The starting design is a 75-residue minibinder that lays its fourth helix across a plasmid stabilization system protein from Hyphomicrobiales. Nothing here has been assayed: all structures and effects on binding are computed.

Target: MRTLRYTPRSVAQIDRALAYVAAESPRGASNIRARVLTILTMLRERPAAGRPTSRALVRRVVVTPYPYVLDYRVTATEIVVLRFRPAARRPPN

Starting design: MKEIVEFIAKTGSEKASKYFDKLPPEGLAYLVRYLKKEAAKKSKDSGKYGLALLILESYLIDNPELKKKVEEALE

Modelled complex:
Amino acid sequence: MRTLRYTPRSVAQIDRALAYVAAESPRGASNIRARVLTILTMLRERPAAGRPTSRALVRRVVVTPYPYVLDYRVTATEIVVLRFRPAARRPPN
Amino acid sequence: MKEIVEFIAKTGSEKASKYFDKLPPEGLAYLVRYLKKEAAKKSKDSGKYGLALLILESYLIDNPELKKKVEEALE
């Protein structure tokens, strides 16, 4: 069974997202955290469940019902969380 | 305790797991309870406590027999 790992970038992004939500609703942030954990548990069993991205080994899941996406890489031994960011957010440029 | 939370949030899961490896199930349960309480507060640091909790929970998912013992200690 693959282990879960977070890159420093993904940790910083999750920190920012949880801080943003918790400022309005600590319970909302807790619900997002729990949903992420459920998704990662499922990805350990079904690592190909996410949609492919333009980068070969990187897949994306939507953190439904919340407006976030999670990018991850599958290796022989790990599920590596690479990015965590708002869904459908437009770049300012 | 705050220093440990910042260490977890800063270094990610690999170094945090080495710290968790040294704790008995009762210590991990205390940490789960502490992080849940702090993350539920409306404070500027609640997001960091939530992140530390996510990393600890991910570690427990990777260690299901230990997770059972931690859950028993929480009851």

Along that helix, binder L51 and L54 meet a hydrophobic surface that includes target V11, I14, V36 and L37. Binder K48, E57 and D62 form salt bridges with target D15, R33 and R44 respectively, while binder S58 and, from helix 2, S13 hydrogen-bond to target Y6. This design is the current lead until a mutant improves on it.

## Mutant 1: positions 47 and 48

The replacements are G to Y at position 47 and K to N at position 48. The glycine grazes the target helix bearing D15, with which the lysine pairs. The mutant's predicted grip is far looser than before. Y47 rests against target D15, L18 and A19, but N48 hardly reaches D15. Added bulk, lost charge or both may be responsible.

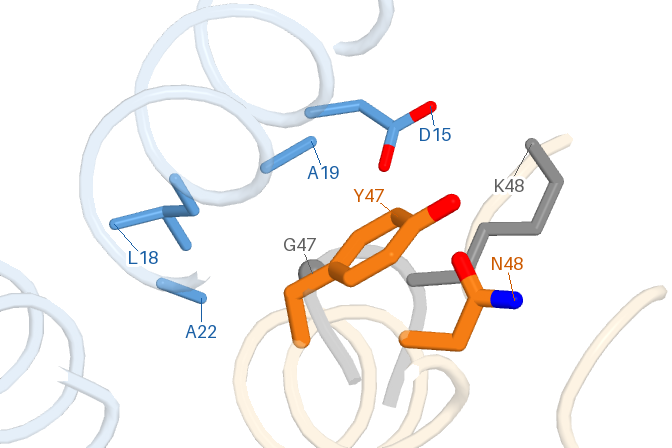
G to Y at 47 and K to N at 48 beside target D15, L18 and A19, with old side chains gray, new ones orange and target residues blue. Dashes in these pictures mark polar contacts in a single prediction; only those that persist from model to model count as bonds in the text.

## Mutant 2: position 58

S to R at position 58 replaces a serine that touches target L4 and hydrogen-bonds to Y6. The modelled grip neither tightens nor loosens appreciably. R58 contacts target L4 and L37 and hydrogen-bonds to T41, gains perhaps offset by leaving Y6 and approaching the positive R44.

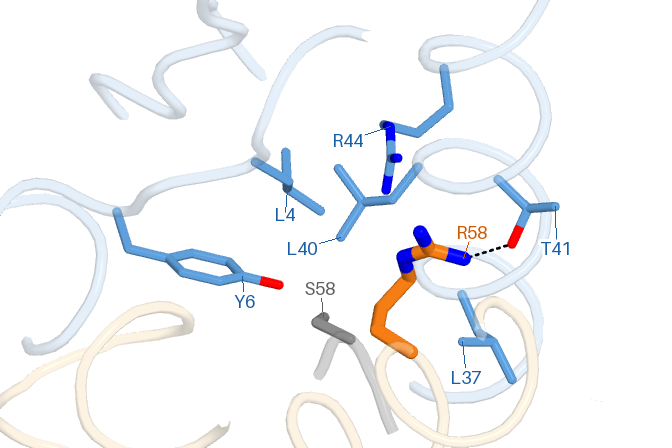
S to R at 58 among target L4, Y6, L37, T41 and R44.

## Mutant 3: position 61

I to Y at position 61 alters a residue that lies against target L37 and R44, its backbone hydrogen-bonded to the latter. Carrying tyrosine, the binder is predicted to bind worse than the current lead. Y61 trades those contacts for target T41, and binder D62 parts from target L4, suggesting that the ring unsettles this end of the helix.

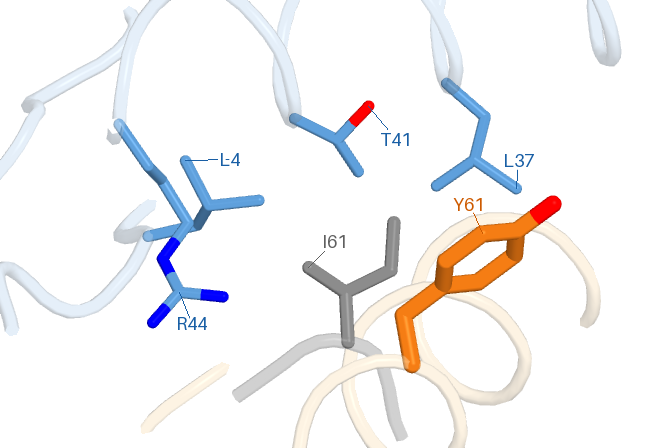
I to Y at 61 near target L37, T41 and R44.

## Mutant 4: position 54

L to I at position 54 reshapes a side chain nestled among target Y6, I14, R33, V36 and L37. Affinity is expected to fall sharply. I54 no longer reaches target I14 or L37. The two isomers are similarly hydrophobic, so the likely cause is shape: isoleucine branches closer to the backbone.

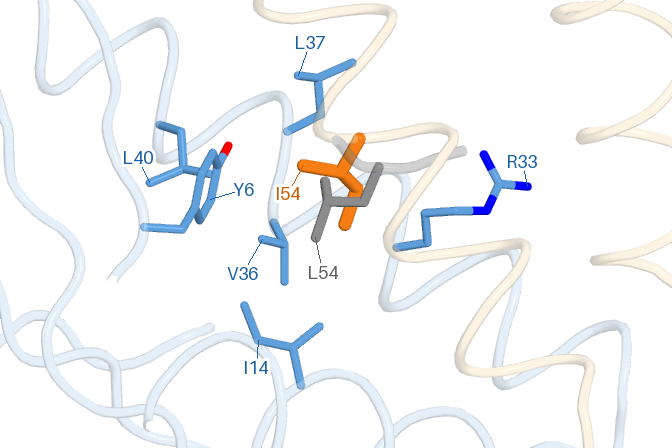
L to I at 54 among target Y6, I14, R33, V36 and L37.

## Mutant 5: positions 50 and 53

G to W at position 50 accompanies L to D at position 53. The glycine skims target L18 and R33, and the leucine leans on R33. With both replacements, the binder appears in the model to match the current lead. W50 contacts target A29, S30 and R33 and hydrogen-bonds to the P26 backbone, while D53 forms a salt bridge with R33. Binder K36 now lies near that arginine, and repulsion may cancel some of the gain.

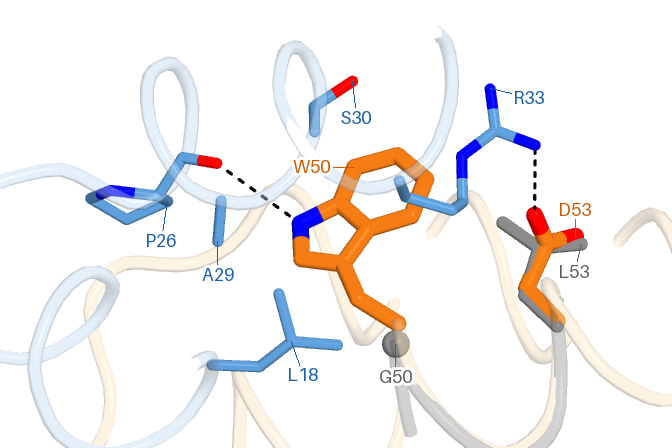
G to W at 50 and L to D at 53 beside target P26, A29, S30 and R33.

## Mutant 6: position 9

A to M at position 9 lengthens a helix 1 residue that just reaches target V11. The computed grip is about as tight as before. M9 lies against target V11 and D15, so an added contact need not bring added affinity.

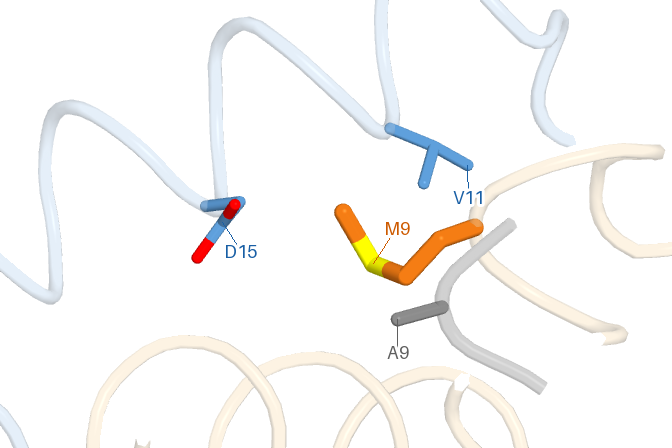
A to M at 9 beside target V11 and D15.

## Mutant 7: position 61

I to E at position 61 puts an acid where isoleucine meets target L37 and R44. The predicted grip holds roughly steady. E61 retains the contact with target L37 and the backbone hydrogen bond to R44. Tyrosine loses both, which may explain why the slimmer glutamate fares better.

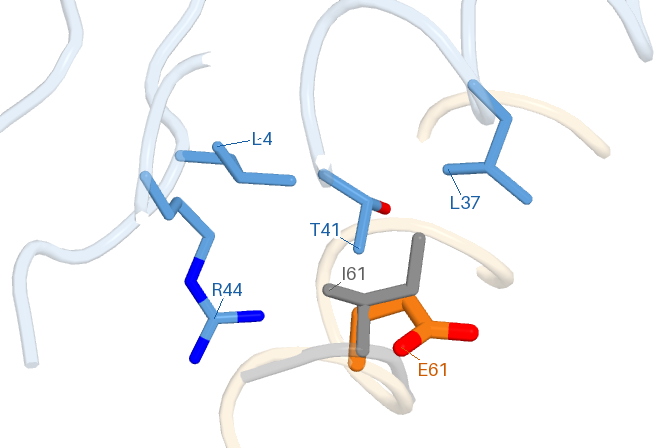
I to E at 61 near target L37 and R44.

## Mutant 8: position 51

L to Y at position 51 enlarges a residue seated on target V11, I14 and D15. Carrying it, the binder is predicted to bind far worse than the current lead. No reliable bound arrangement emerges, so the new contacts are unknown. The site plausibly lacks room for a rigid ring with a polar tip.

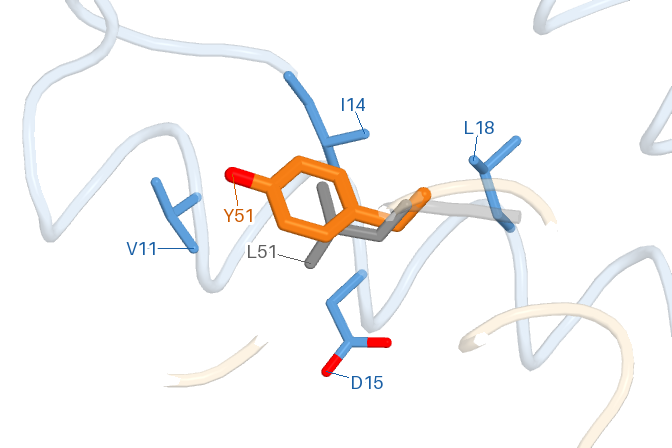
L to Y at 51 with target V11, I14, D15 and L18.

## Mutant 9: position 58

S to D at position 58 places a negative charge where serine meets target L4 and Y6. Affinity is expected to drop steeply, and the binder cannot be placed with confidence. A short carboxylate may be stranded against nonpolar groups here, whereas arginine is long enough to carry its charge to a polar partner.

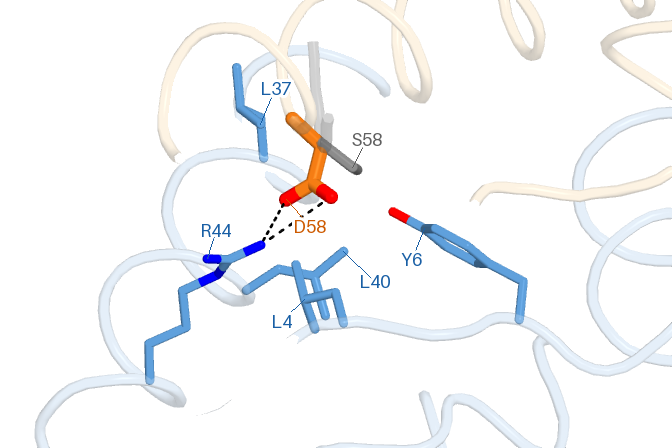
S to D at 58 with target L4, Y6 and L37.

## Mutant 10: positions 40 and 62

A to W at position 40 comes with D to Y at position 62. The alanine, in helix 3, grazes target P26; the aspartate touches target T3, hydrogen-bonds to the L4 backbone and pairs with R44. With these in place, predicted binding roughly equals that of the current lead. W40 meets target R27 and S30, while Y62 extends to target L40 and I79 and hydrogen-bonds to the backbone of L40 and R44. Losses elsewhere, including binder E57's salt bridge, may balance these gains.

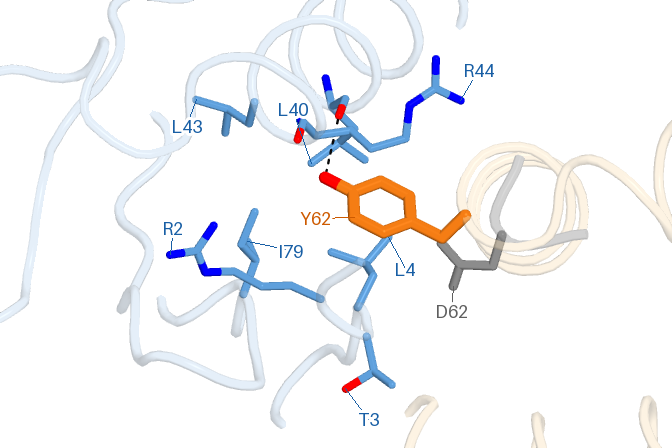
D to Y at 62 among target T3, L4, L40, R44 and I79.

## Mutant 11: positions 51 and 54

L to Y at both positions 51 and 54 changes the two leucines that share target I14. The modelled grip is far looser than before, with no dependable binding geometry. Tyrosine at 51 is already damaging alone, so the part played by Y54 cannot be separated.

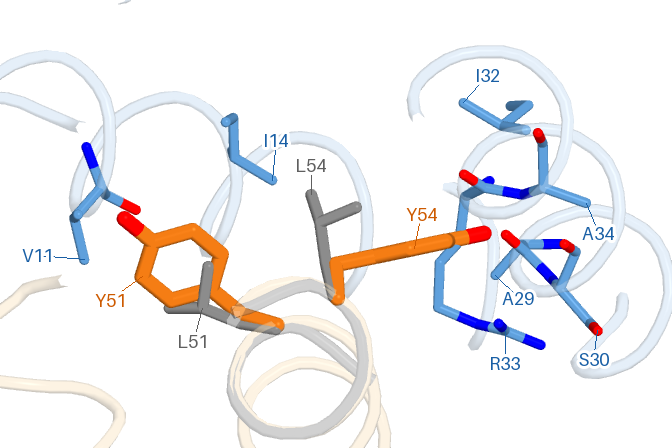
L to Y at 51 and 54, overlaid on the earlier design's pose, near target V11, I14 and R33.

## Mutant 12: positions 40 and 54

A to L at position 40, beside target P26, is paired with L to R at position 54, on the hydrophobic surface around target I14 and V36. The predicted grip loosens greatly, and the binder's placement is uncertain. Burying a positive charge near target R33 is a likely cause, though this pair does not isolate it.

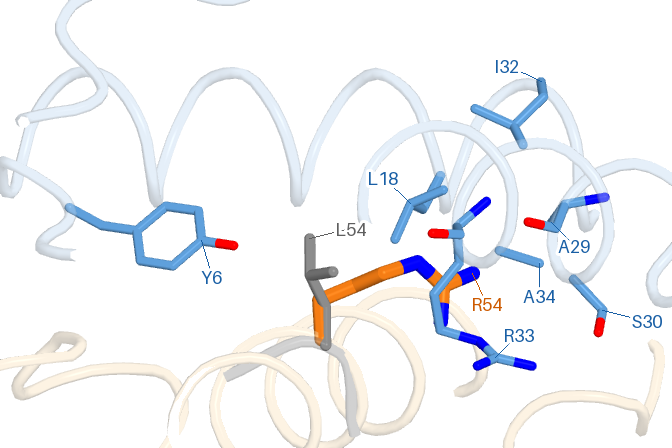
L to R at 54, overlaid on the earlier design's pose, near target Y6, L18 and R33.

## Mutant 13: positions 53 and 61

L to A at position 53 shortens a neighbor of target R33, and I to R at position 61 adds charge beside target L37 and R44. Carrying both, the binder is computed to bind far worse than the current lead, without a trustworthy pose. Lost packing and repulsion from R44 could each contribute.

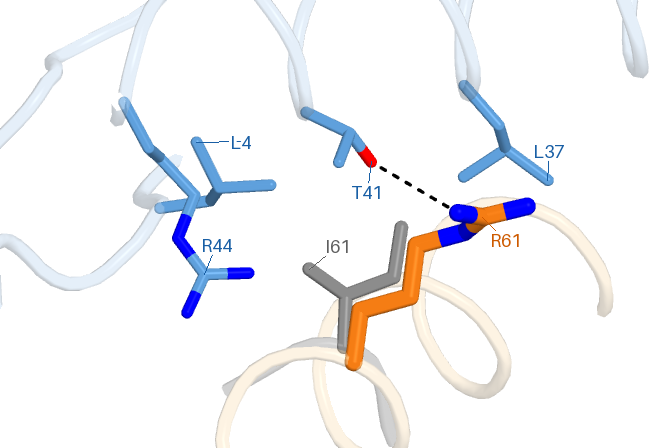
I to R at 61 with target L37, T41 and R44.

## Mutant 14: position 53

L to I at position 53 shifts the branch point of the side chain resting on target R33. Affinity is expected to decrease. I53 still touches that arginine, but binder E57 loses its salt bridge to it. Mutant 10 loses the same bridge at no net cost, so the contacts do not fully explain the result.

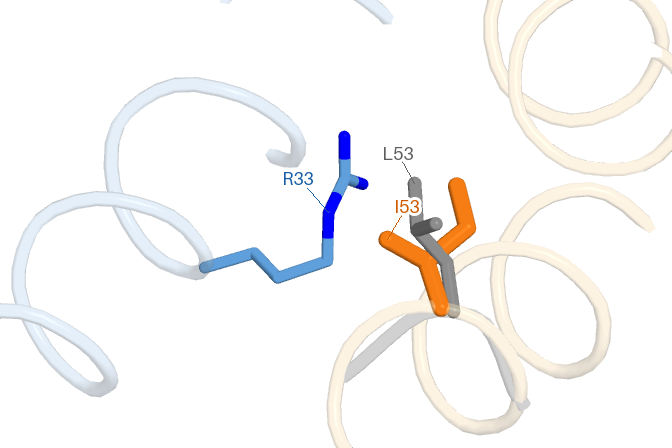
L to I at 53 beside target R33.

## Mutant 15: position 40

A to L at position 40, where alanine only brushes target P26, now appears alone. With it in place, the binder is predicted to outbind the current lead, and the replacement is carried forward. The leucine rests on target R27, and binder E14 gains packing against target R5. Covering the nonpolar stem of R27 probably extends the interface usefully, although tryptophan reaches it too without net gain in mutant 10.

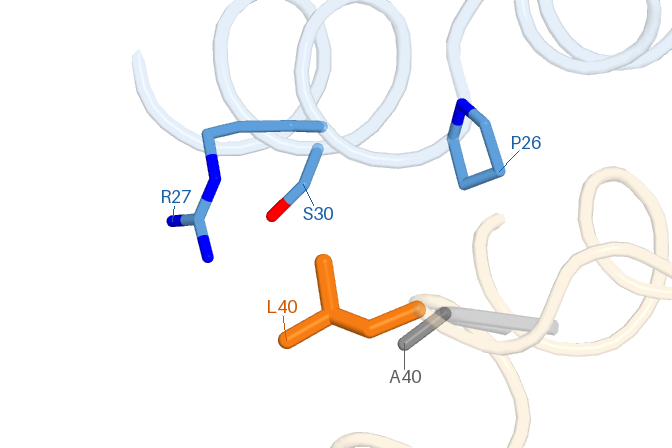
A to L at 40 near target P26, R27 and S30.

## Mutant 16: positions 14 and 40

E to D at position 14 shortens an acid that touches and pairs with target R5, while L to G at position 40 removes the side chain on target R27. The predicted grip is looser than before. D14 keeps the salt bridge without the packing, and G40 merely skims target P26. Losing the leucine's contact is the likelier cause.

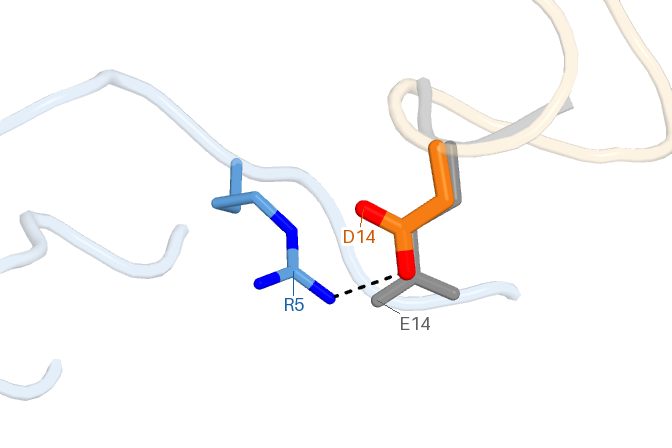
E to D at 14 beside target R5.

## Mutant 17: positions 14 and 62

E to D at position 14 now accompanies D to N at position 62, altering the salt-bridge partners of target R5 and R44. The modelled grip tightens, and this mutant becomes the current lead. D14 scarcely reaches target R5, while N62 keeps its contacts with target T3 and L4, including the hydrogen bond, but gives up the salt bridge. These contacts do not explain the gain, and neither replacement can be credited alone.

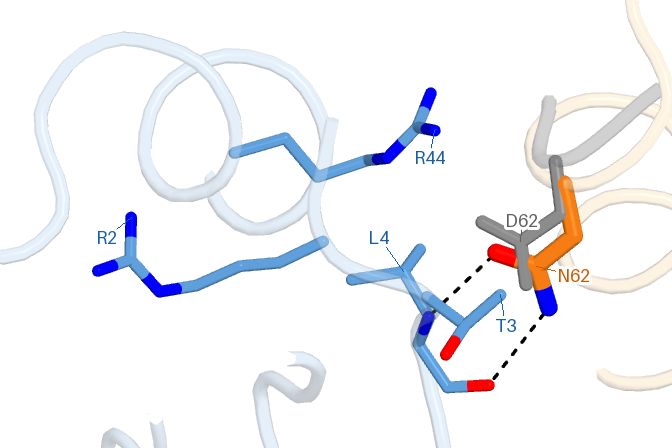
D to N at 62 near target T3, L4 and R44.

## Mutant 18: position 13

S to A at position 13 removes a hydroxyl that hydrogen-bonds to the backbone of target Y6. Carrying alanine, the binder is predicted to bind much like the current lead, which keeps its serine. A13 still lies against target Y6, suggesting that the hydrogen bond adds little.

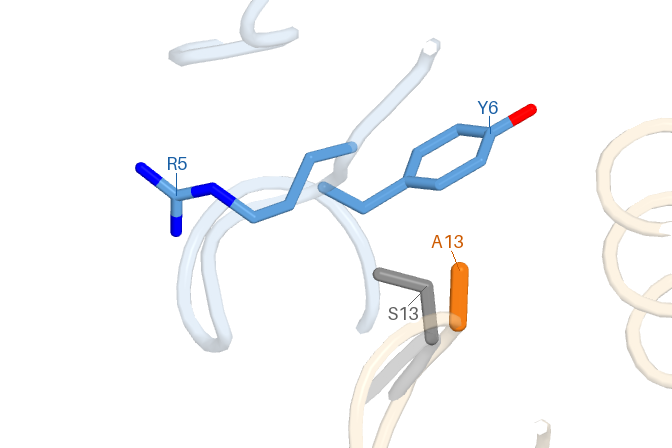
S to A at 13 beside target R5 and Y6.

## The final design and what the target favors

The best design is mutant 17, which carries E to D at position 14, A to L at position 40 and D to N at position 62. It is predicted to bind far better than the start, with a confidently modelled interface.

Final design: MKEIVEFIAKTGSDKASKYFDKLPPEGLAYLVRYLKKEALKKSKDSGKYGLALLILESYLINNPELKKKVEEALE

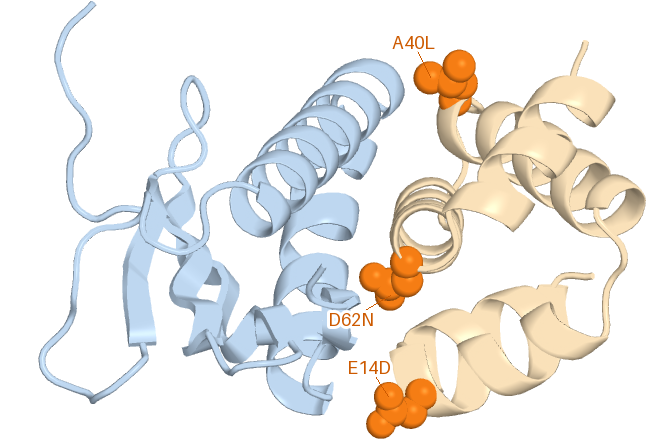
The final complex, with the target pale blue, the binder pale orange and the side chains that differ from the start as orange spheres.

The predictions favor an interface carried by helix 4, with leucines at binder positions 51 and 54 on the target's hydrophobic surface. Tyrosine at 51 and even isoleucine at 54 are best avoided, and pairs containing tyrosine or arginine at 54 also fare badly. Toward the edge, leucine is preferred to alanine at 40, where it reaches target R27, and to isoleucine at 53, beside target R33.

Binder position 58 accepts serine or arginine but not aspartate. Position 61 accepts isoleucine or glutamate, both of which keep hold of target L37 and R44, whereas tyrosine is disfavored and arginine is suspect. Position 62 needs no negative charge: asparagine, hydrogen-bonded to the backbone of target L4, is favored in combination with aspartate at binder position 14. Larger side chains that simply add contacts often leave predicted affinity where it is.